Editing a minibinder against a Flavobacteriales nucleotidyl transferase domain

The starting design was a helical minibinder of 81 residues, set against a polymerase nucleotidyl transferase domain-containing protein from Flavobacteriales.

Starting design: SNFFFGGENPEEETEQLEAIADGIISLIEDATNFKDDEEAIDFIKKLIKYFKKEKKEANEDFAKIFQDLIEQLEEILAKLQ

Target: MTKPEYDPLLPAGFHDIELDNLDNLFVDNFANNTRRSHLVNQLRIFLTELSKVNAKFEIWLDGSFLTLKDEPDDIDLLIVYDKNQMNALSADEKRIINSLFYRATTKIRYDLDILLCPNDDVNNRSYWRGWFGFTRNEVPKGIARFEYGVN

Backbone model:
């Protein structure tokens, strides 16, 4: 039996969103939405921990979470960071980043599948836009995006 | 390296892994992080499975940390079941 495939939730391209609209965009209109509510809650907990470091991030959401699938397993996250801001973090802040960016544990702990991209790496950003901008069946798909952090 | 910062030497990698392990235990011991015991139990079981796999391929220092973490997770799991 082949895996089911789901239509995109958003039209192709970037969609700049507000965090206050996560439930409205990704939860409330799904009839069976318990999994999606859990994923949004876990994302908010992860972001609260990330806010403890003095840096700004650009965050892209993708994966089956950005489709009409009722029960996605996780949220795919690209975290775009500034190398200078990362290098300027205190020792305690760097320990927080090391914990949050320990990919396998973050996937298990928050159901987030994270990828990391320096903000000055134009080729890597283009690569991830290409990867995030399509479903597994190569249908163009929207990417939800927001800025996060305190710097 | 599995770590965004550090990992220039084995002591740094070991210290970061110990800190990550301590953070995981602290997360689980705070009951407000979970809807109910069943959610915590499911999460702990997934962590035990993952760290057993990691321990099998780890160097001696990492394997010791993974084993200690697994034992702590199993102890917590037993109290919840």

The binder's N-terminal loop laid F4 and F5 on a largely hydrophobic target patch around Y81, M86, I97, F101 and L116, while N2 and F3 leaned on target Y102. Its first helix ran past target N98, Y102, T105 and R109, and its second covered target A104, I108 and R109.

All structures and binding effects here were computed, not measured. Each mutant was made from, and compared with, the best design so far, called the incumbent.

1. The first mutant combined E39F and Y50F in the second helix. E39 had grazed target H38, and Y50 had rested on target A104 and I108. The pair was predicted to be severely damaging. No reliable bound arrangement emerged, so contacts could not show whether the lost charge, the added ring or the missing hydroxyl mattered.

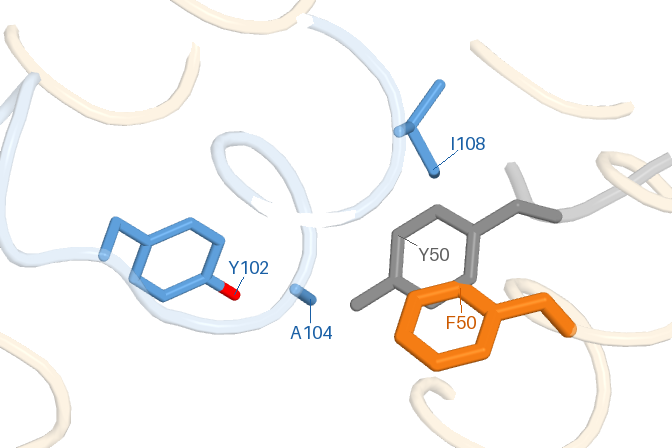
Y50F, with the old side chain in gray, the new one in orange and target Y102, A104 and I108 in blue. Dashes in these pictures mark polar contacts in a single prediction; a bond that most other predictions lack is treated as absent in the text.

2. F3A trimmed a loop ring that lay against target Y102, and F51W enlarged a second-helix residue that brushed target T105. This mutant was predicted to bind worse. A3 made no lasting contact, while W51 reached target Y102. The tryptophan may have failed to make up for the lost loop packing.

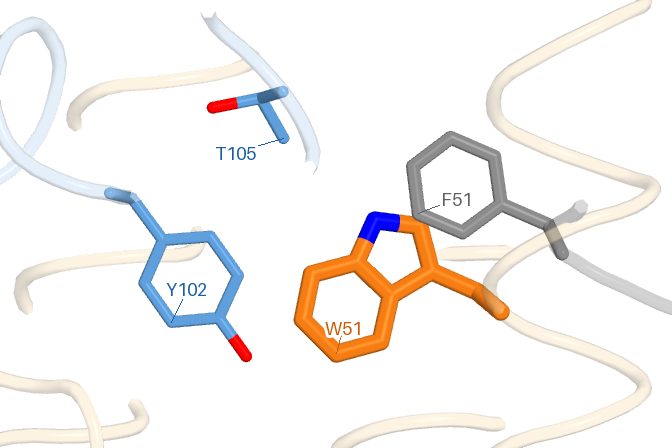
F51W beside target Y102 and T105.

3. F5M replaced the loop ring that touched target M86, K94, I97 and N98, while F43Y added a hydroxyl to a second-helix ring over target I108 and R109. The edits were predicted to be tolerated, and the incumbent stayed. Y43 kept both partners, but M5 had no stable ones. A new hydrogen bond from binder N2 to the backbone of target A104 may have offset some of the loss.

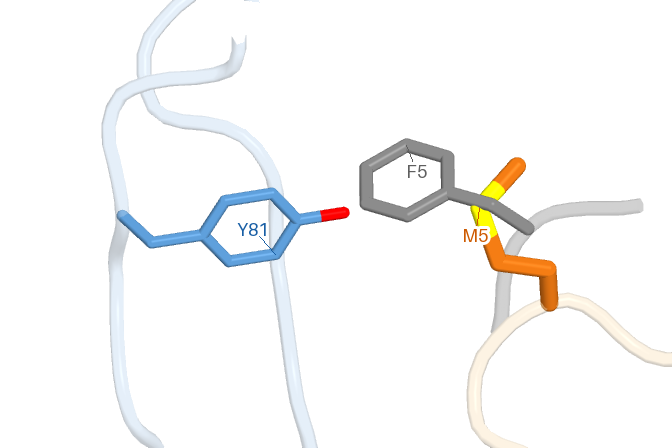
F5M near target Y81, with the old binder laid onto the new pose.

4. L27I altered a first-helix contact with target R109, and Y50F again removed the hydroxyl beside target A104 and I108. The modelled interaction got weaker. I27 still met target R109, but F50 held only A104. With Y50F present in two setbacks, a polar group at position 50 seemed useful, although the edit was never tested alone.

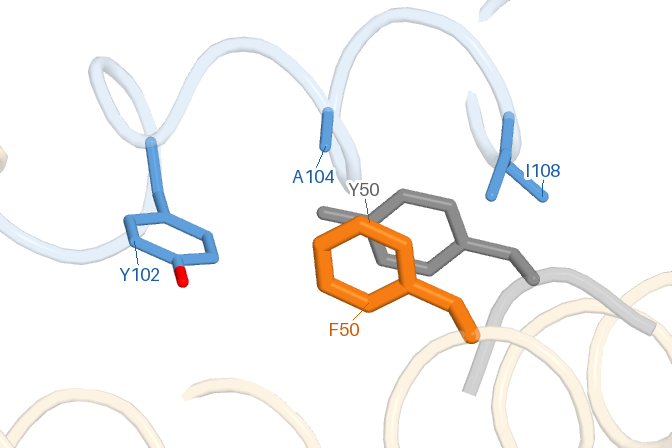
Y50F alongside target Y102, A104 and I108.

5. F5Y added a hydroxyl to the ring on target M86, K94, I97 and N98, and L47Q made a second-helix residue at the edge of target I108 polar. Predicted binding was about the same, so neither edit was kept. In a shifted pose, Y5 retained its packing and hydrogen-bonded to the backbone of target M86, while Q47 settled on target I108. Binder F43 lost target R109, perhaps cancelling these gains.

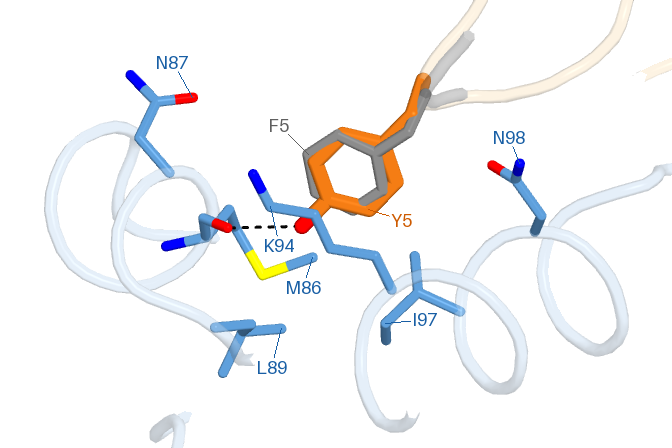
F5Y among target M86, K94, I97 and N98.

6. L17K put a charge at a first-helix site with no regular target partner, and L47T shortened the residue skimming target I108. The mutant was predicted to bind worse. K17 stayed off the target and T47 remained marginal, but binder F3 displaced F4 from target Y81, M86 and F101. Since position 47 had accepted glutamine, lysine may have disturbed the binder's own packing.

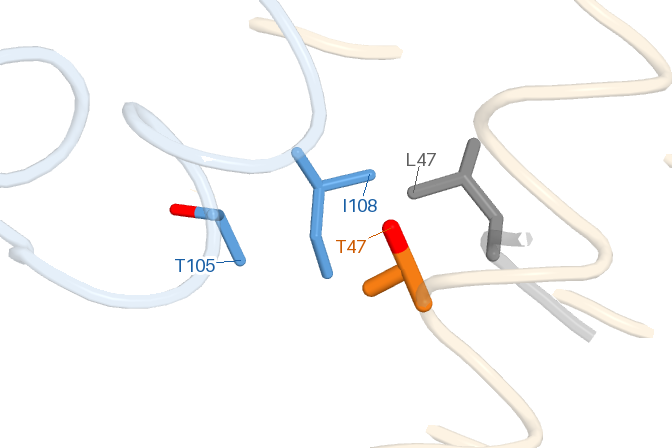
L47T next to target T105 and I108.

7. F3G removed the side chain lying on target Y102, and L27P put proline where the first helix met target R109. The combination was predicted to be damaging. G3 only brushed target N98, and P27 had no persistent contact. Glycine loosens loops and proline disrupts helices, so either could have added to the cost of the lost packing.

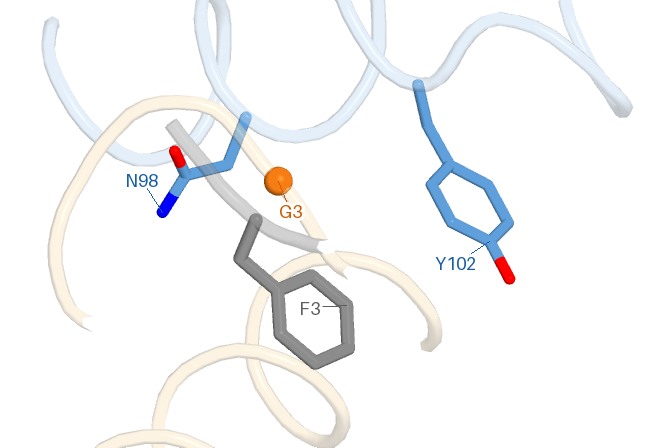
F3G with target N98 and Y102.

8. F4W enlarged the ring seated among target Y81, M86, I97, F101 and L116, while I24N changed a first-helix contact with target T105. The modelled interaction got much weaker. N24 hydrogen-bonded to target T105, but the pose moved, W4 left the patch and binder F5 lost target M86, K94 and I97. Tryptophan was plausibly too bulky for that seat.

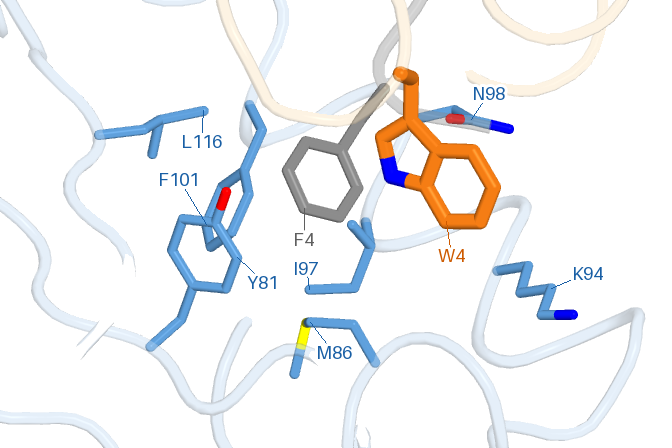
F4W with target Y81, M86, I97, N98, F101 and L116.

9. F4P put proline at the same hydrophobic patch, and Y50H placed a smaller polar ring where tyrosine had covered target A104 and I108. This mutant was predicted to bind far better and became the incumbent. P4 sat against target Y81, M86 and F101, and H50 kept target A104. Binder N2 now packed against target L116 and hydrogen-bonded to its backbone and to target Y81. Proline may have fixed the loop in a shape that allowed these bonds, though the share due to H50 was not isolated.

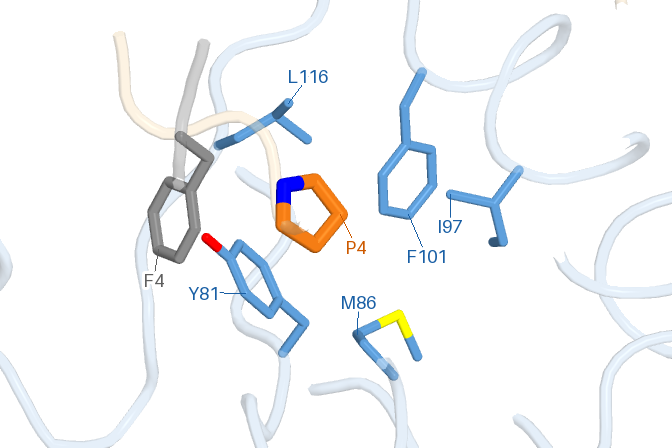
F4P with target Y81, M86, F101 and L116, the old binder overlaid on the new pose.

10. F5E and F43D swapped two rings for acids. In the new incumbent, F5 lay on target M86, K94, I97 and N98, and F43 on target T105, I108 and R109. The swap was predicted to be highly damaging, and the binder could not be placed with confidence. Despite the positive residues nearby, burying carboxylates against these largely nonpolar surfaces was probably costly.

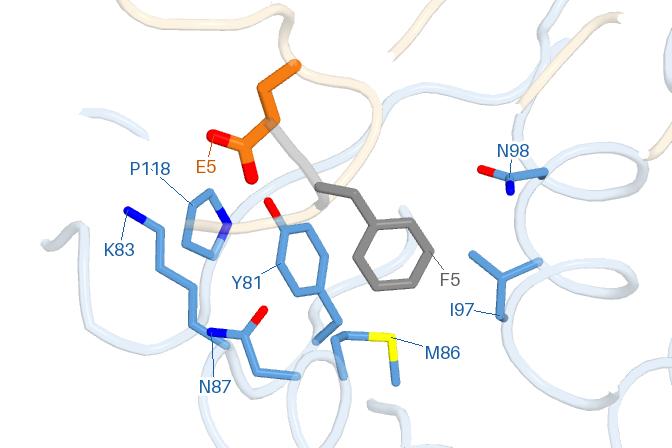
F5E laid onto the earlier design's pose, near target Y81, M86, I97 and N98.

11. G23Q added a side chain where the first helix skirted target R95, N98 and S99. F66L changed a third-helix residue in faint contact with target Y102. Predicted binding was much worse, with no dependable pose. Glutamine may have crowded a close approach to the target, or leucine may have unsettled the binder's core.

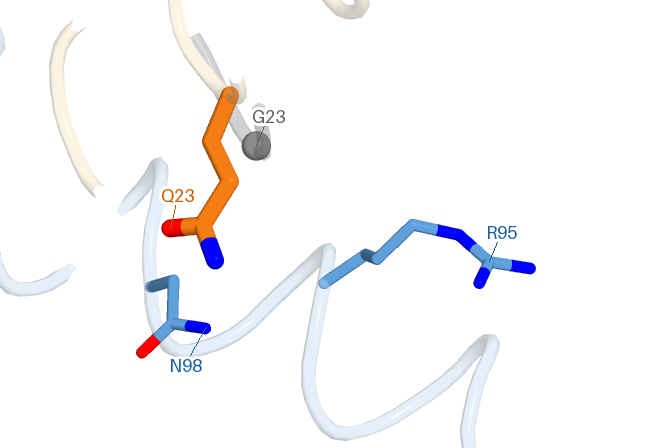
G23Q near target R95 and N98.

12. N2W replaced the asparagine that bonded to target Y81 and L116 and touched P118, while H50A removed the ring on target A104. The modelled interaction became far weaker. The pose shifted as W2 occupied target Y81, M86, I97 and F101, and binder P4 lost M86. A50 merely grazed target I108. The tryptophan apparently competed with its own loop for the patch.

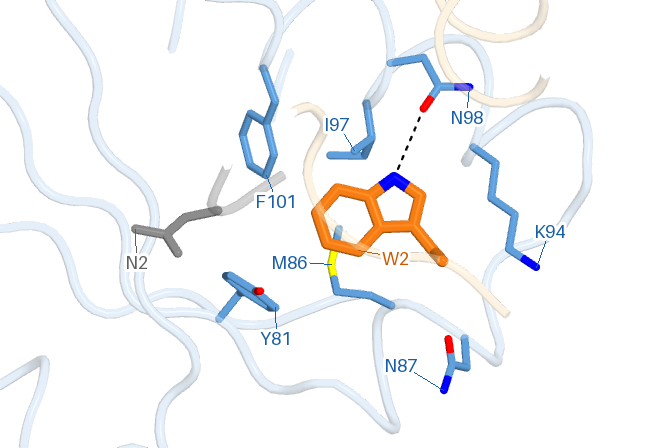
N2W among target Y81, M86, I97 and F101, with the old binder superimposed on the new pose.

13. P4V exchanged the proline on target Y81, M86 and F101, and L27N made a residue now resting on target S99 polar. The mutant was predicted to bind worse. N27 kept its partner and V4 touched target F101 and L116, but binder N2 lost both hydrogen bonds. That suggested proline supplied a backbone shape which hydrophobicity alone could not.

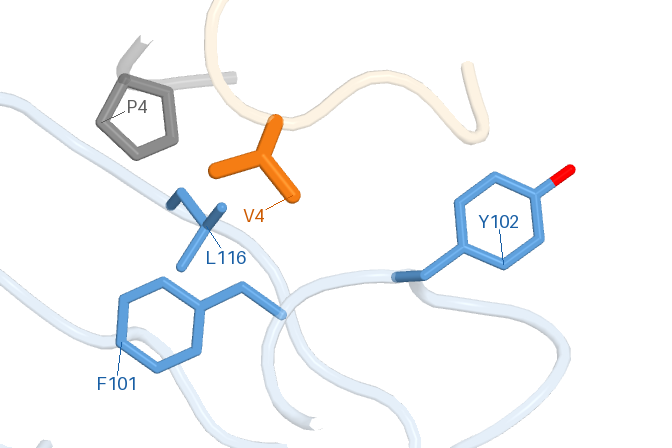
P4V by target F101, Y102 and L116, with the old binder laid onto the new pose.

14. S26D put an acid at a first-helix site just reaching target R95, and L47S shrank the residue bordering target T105 and I108. The pair was predicted to be tolerated but was not carried forward. D26 formed a salt bridge with target R95, and S47 stayed peripheral. Water competes for surface charges, which may explain why the bridge brought no net gain.

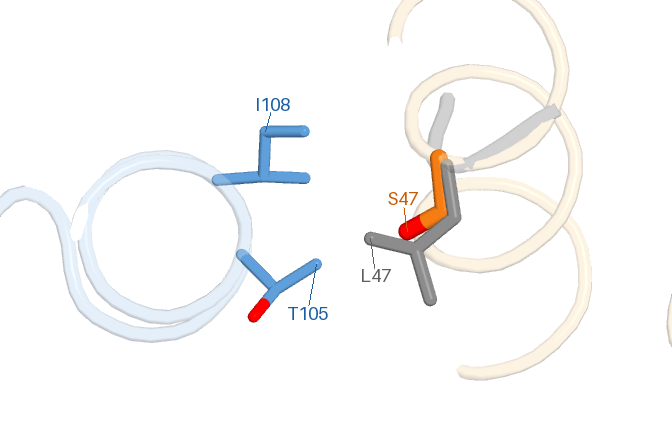
L47S beside target T105 and I108.

15. F5D placed an acid at the site facing target M86, K94, I97 and N98, and F43Q placed an amide at the one facing target T105, I108 and R109. This mutant was predicted to bind far worse, and no credible complex formed. As in mutant 10, making both sites strongly polar seemed too costly, whereas methionine and tyrosine had preserved their hydrophobic character.

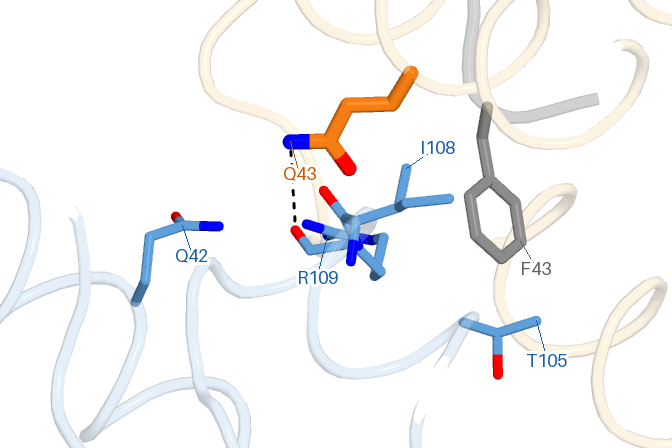
F43Q with target Q42, T105, I108 and R109.

16. N2S shortened the residue engaging target Y81, L116 and P118, and P4F restored the original ring where proline met target Y81, M86 and F101. The modelled interaction weakened. S2 lost steady contact, and F4 touched target Y81 and L116. Because H50 was still present, this supported the idea that N2 and P4 worked together.

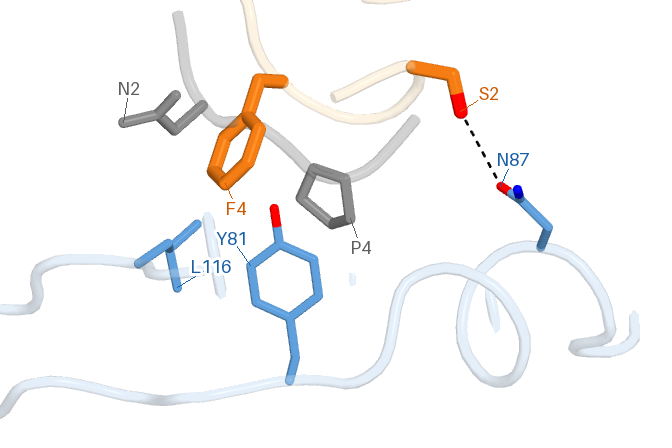
P4F and N2S near target Y81, N87 and L116, the old binder overlaid on the new pose.

17. P4E introduced a charge at the site on target Y81, M86 and F101, while A19S added a hydroxyl to a first-helix residue lightly touching target N98. The edits were predicted to be damaging. S19 hydrogen-bonded to target N98, but E4 came away from the target, and binder N2 lost its bond to target L116. Glutamate probably suited neither the oily patch nor the loop's shape.

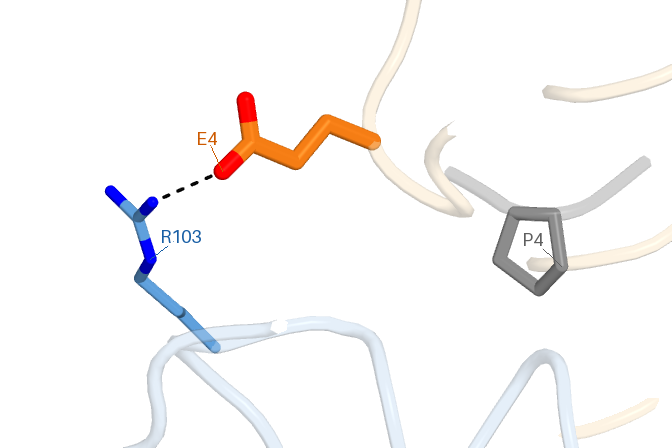
P4E and target R103, with the old binder superimposed on the new pose.

18. L27F enlarged the residue on target S99, and K56A trimmed a second-helix lysine with no lasting target contact. The pair was predicted to be advantageous and gave a new incumbent. F27 spanned target S99, R109 and Y110, while A56 stayed off the interface. Binder I24 gained target S99 and Y102, and binder H50 hydrogen-bonded to Y102. An aromatic face suits arginine and tyrosine neighbors, making F27 the likelier contributor, though alanine could also have steadied its helix.

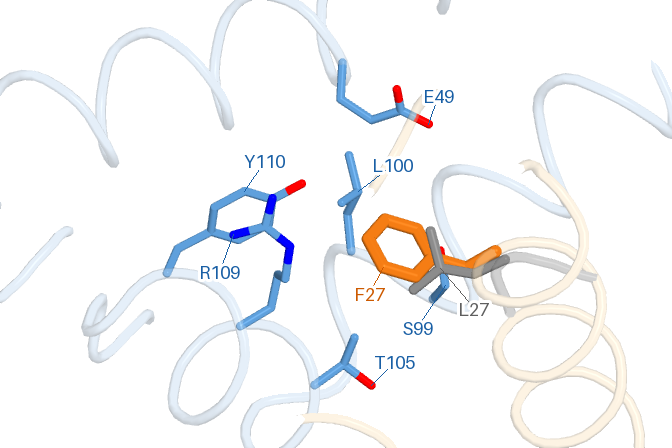
L27F among target S99, L100, R109 and Y110.

The best design overall was mutant 18, which carried F4P, L27F, Y50H and K56A. It had a confidently modelled interface and was predicted to bind far better than the start.

Final design: SNFPFGGENPEEETEQLEAIADGIISFIEDATNFKDDEEAIDFIKKLIKHFKKEKAEANEDFAKIFQDLIEQLEEILAKLQ

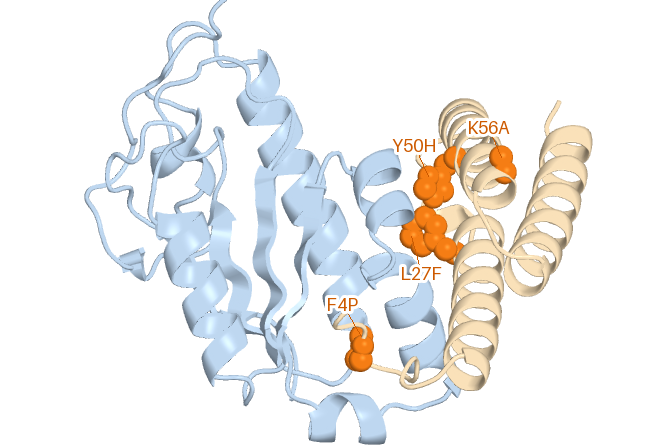
The whole final complex, with the target in pale blue, the binder in pale orange and the side chains changed by F4P, L27F, Y50H and K56A as orange spheres.

Because the edits came in pairs, preferences at single positions remained inferences. The predictions favored a binder loop with asparagine at 2 to bond to target Y81 and L116, phenylalanine at 3 against target N98 and F101, proline at 4 on the hydrophobic patch, and a large, mostly nonpolar residue at 5 by target M86 and I97.

Along the helices, they favored aromatic rings at 27 and 43 around target R109, and a polar ring at 50 beside target Y102 and A104. Binder I20, I24 and F51 also packed around target Y102, while binder D22, D30 and E39 formed salt bridges with target R95, K52 and R109, respectively. Position 47 was fairly forgiving, and extra polar contacts did not reliably help.

The predictions went against tryptophan at 2 or 4, acids at 4, 5 or 43, tiny side chains at 3 and proline at 27. They also counselled caution about adding bulk at 23 or changing hydrophobic residues such as binder L17 and F66, even though these had little contact with the target.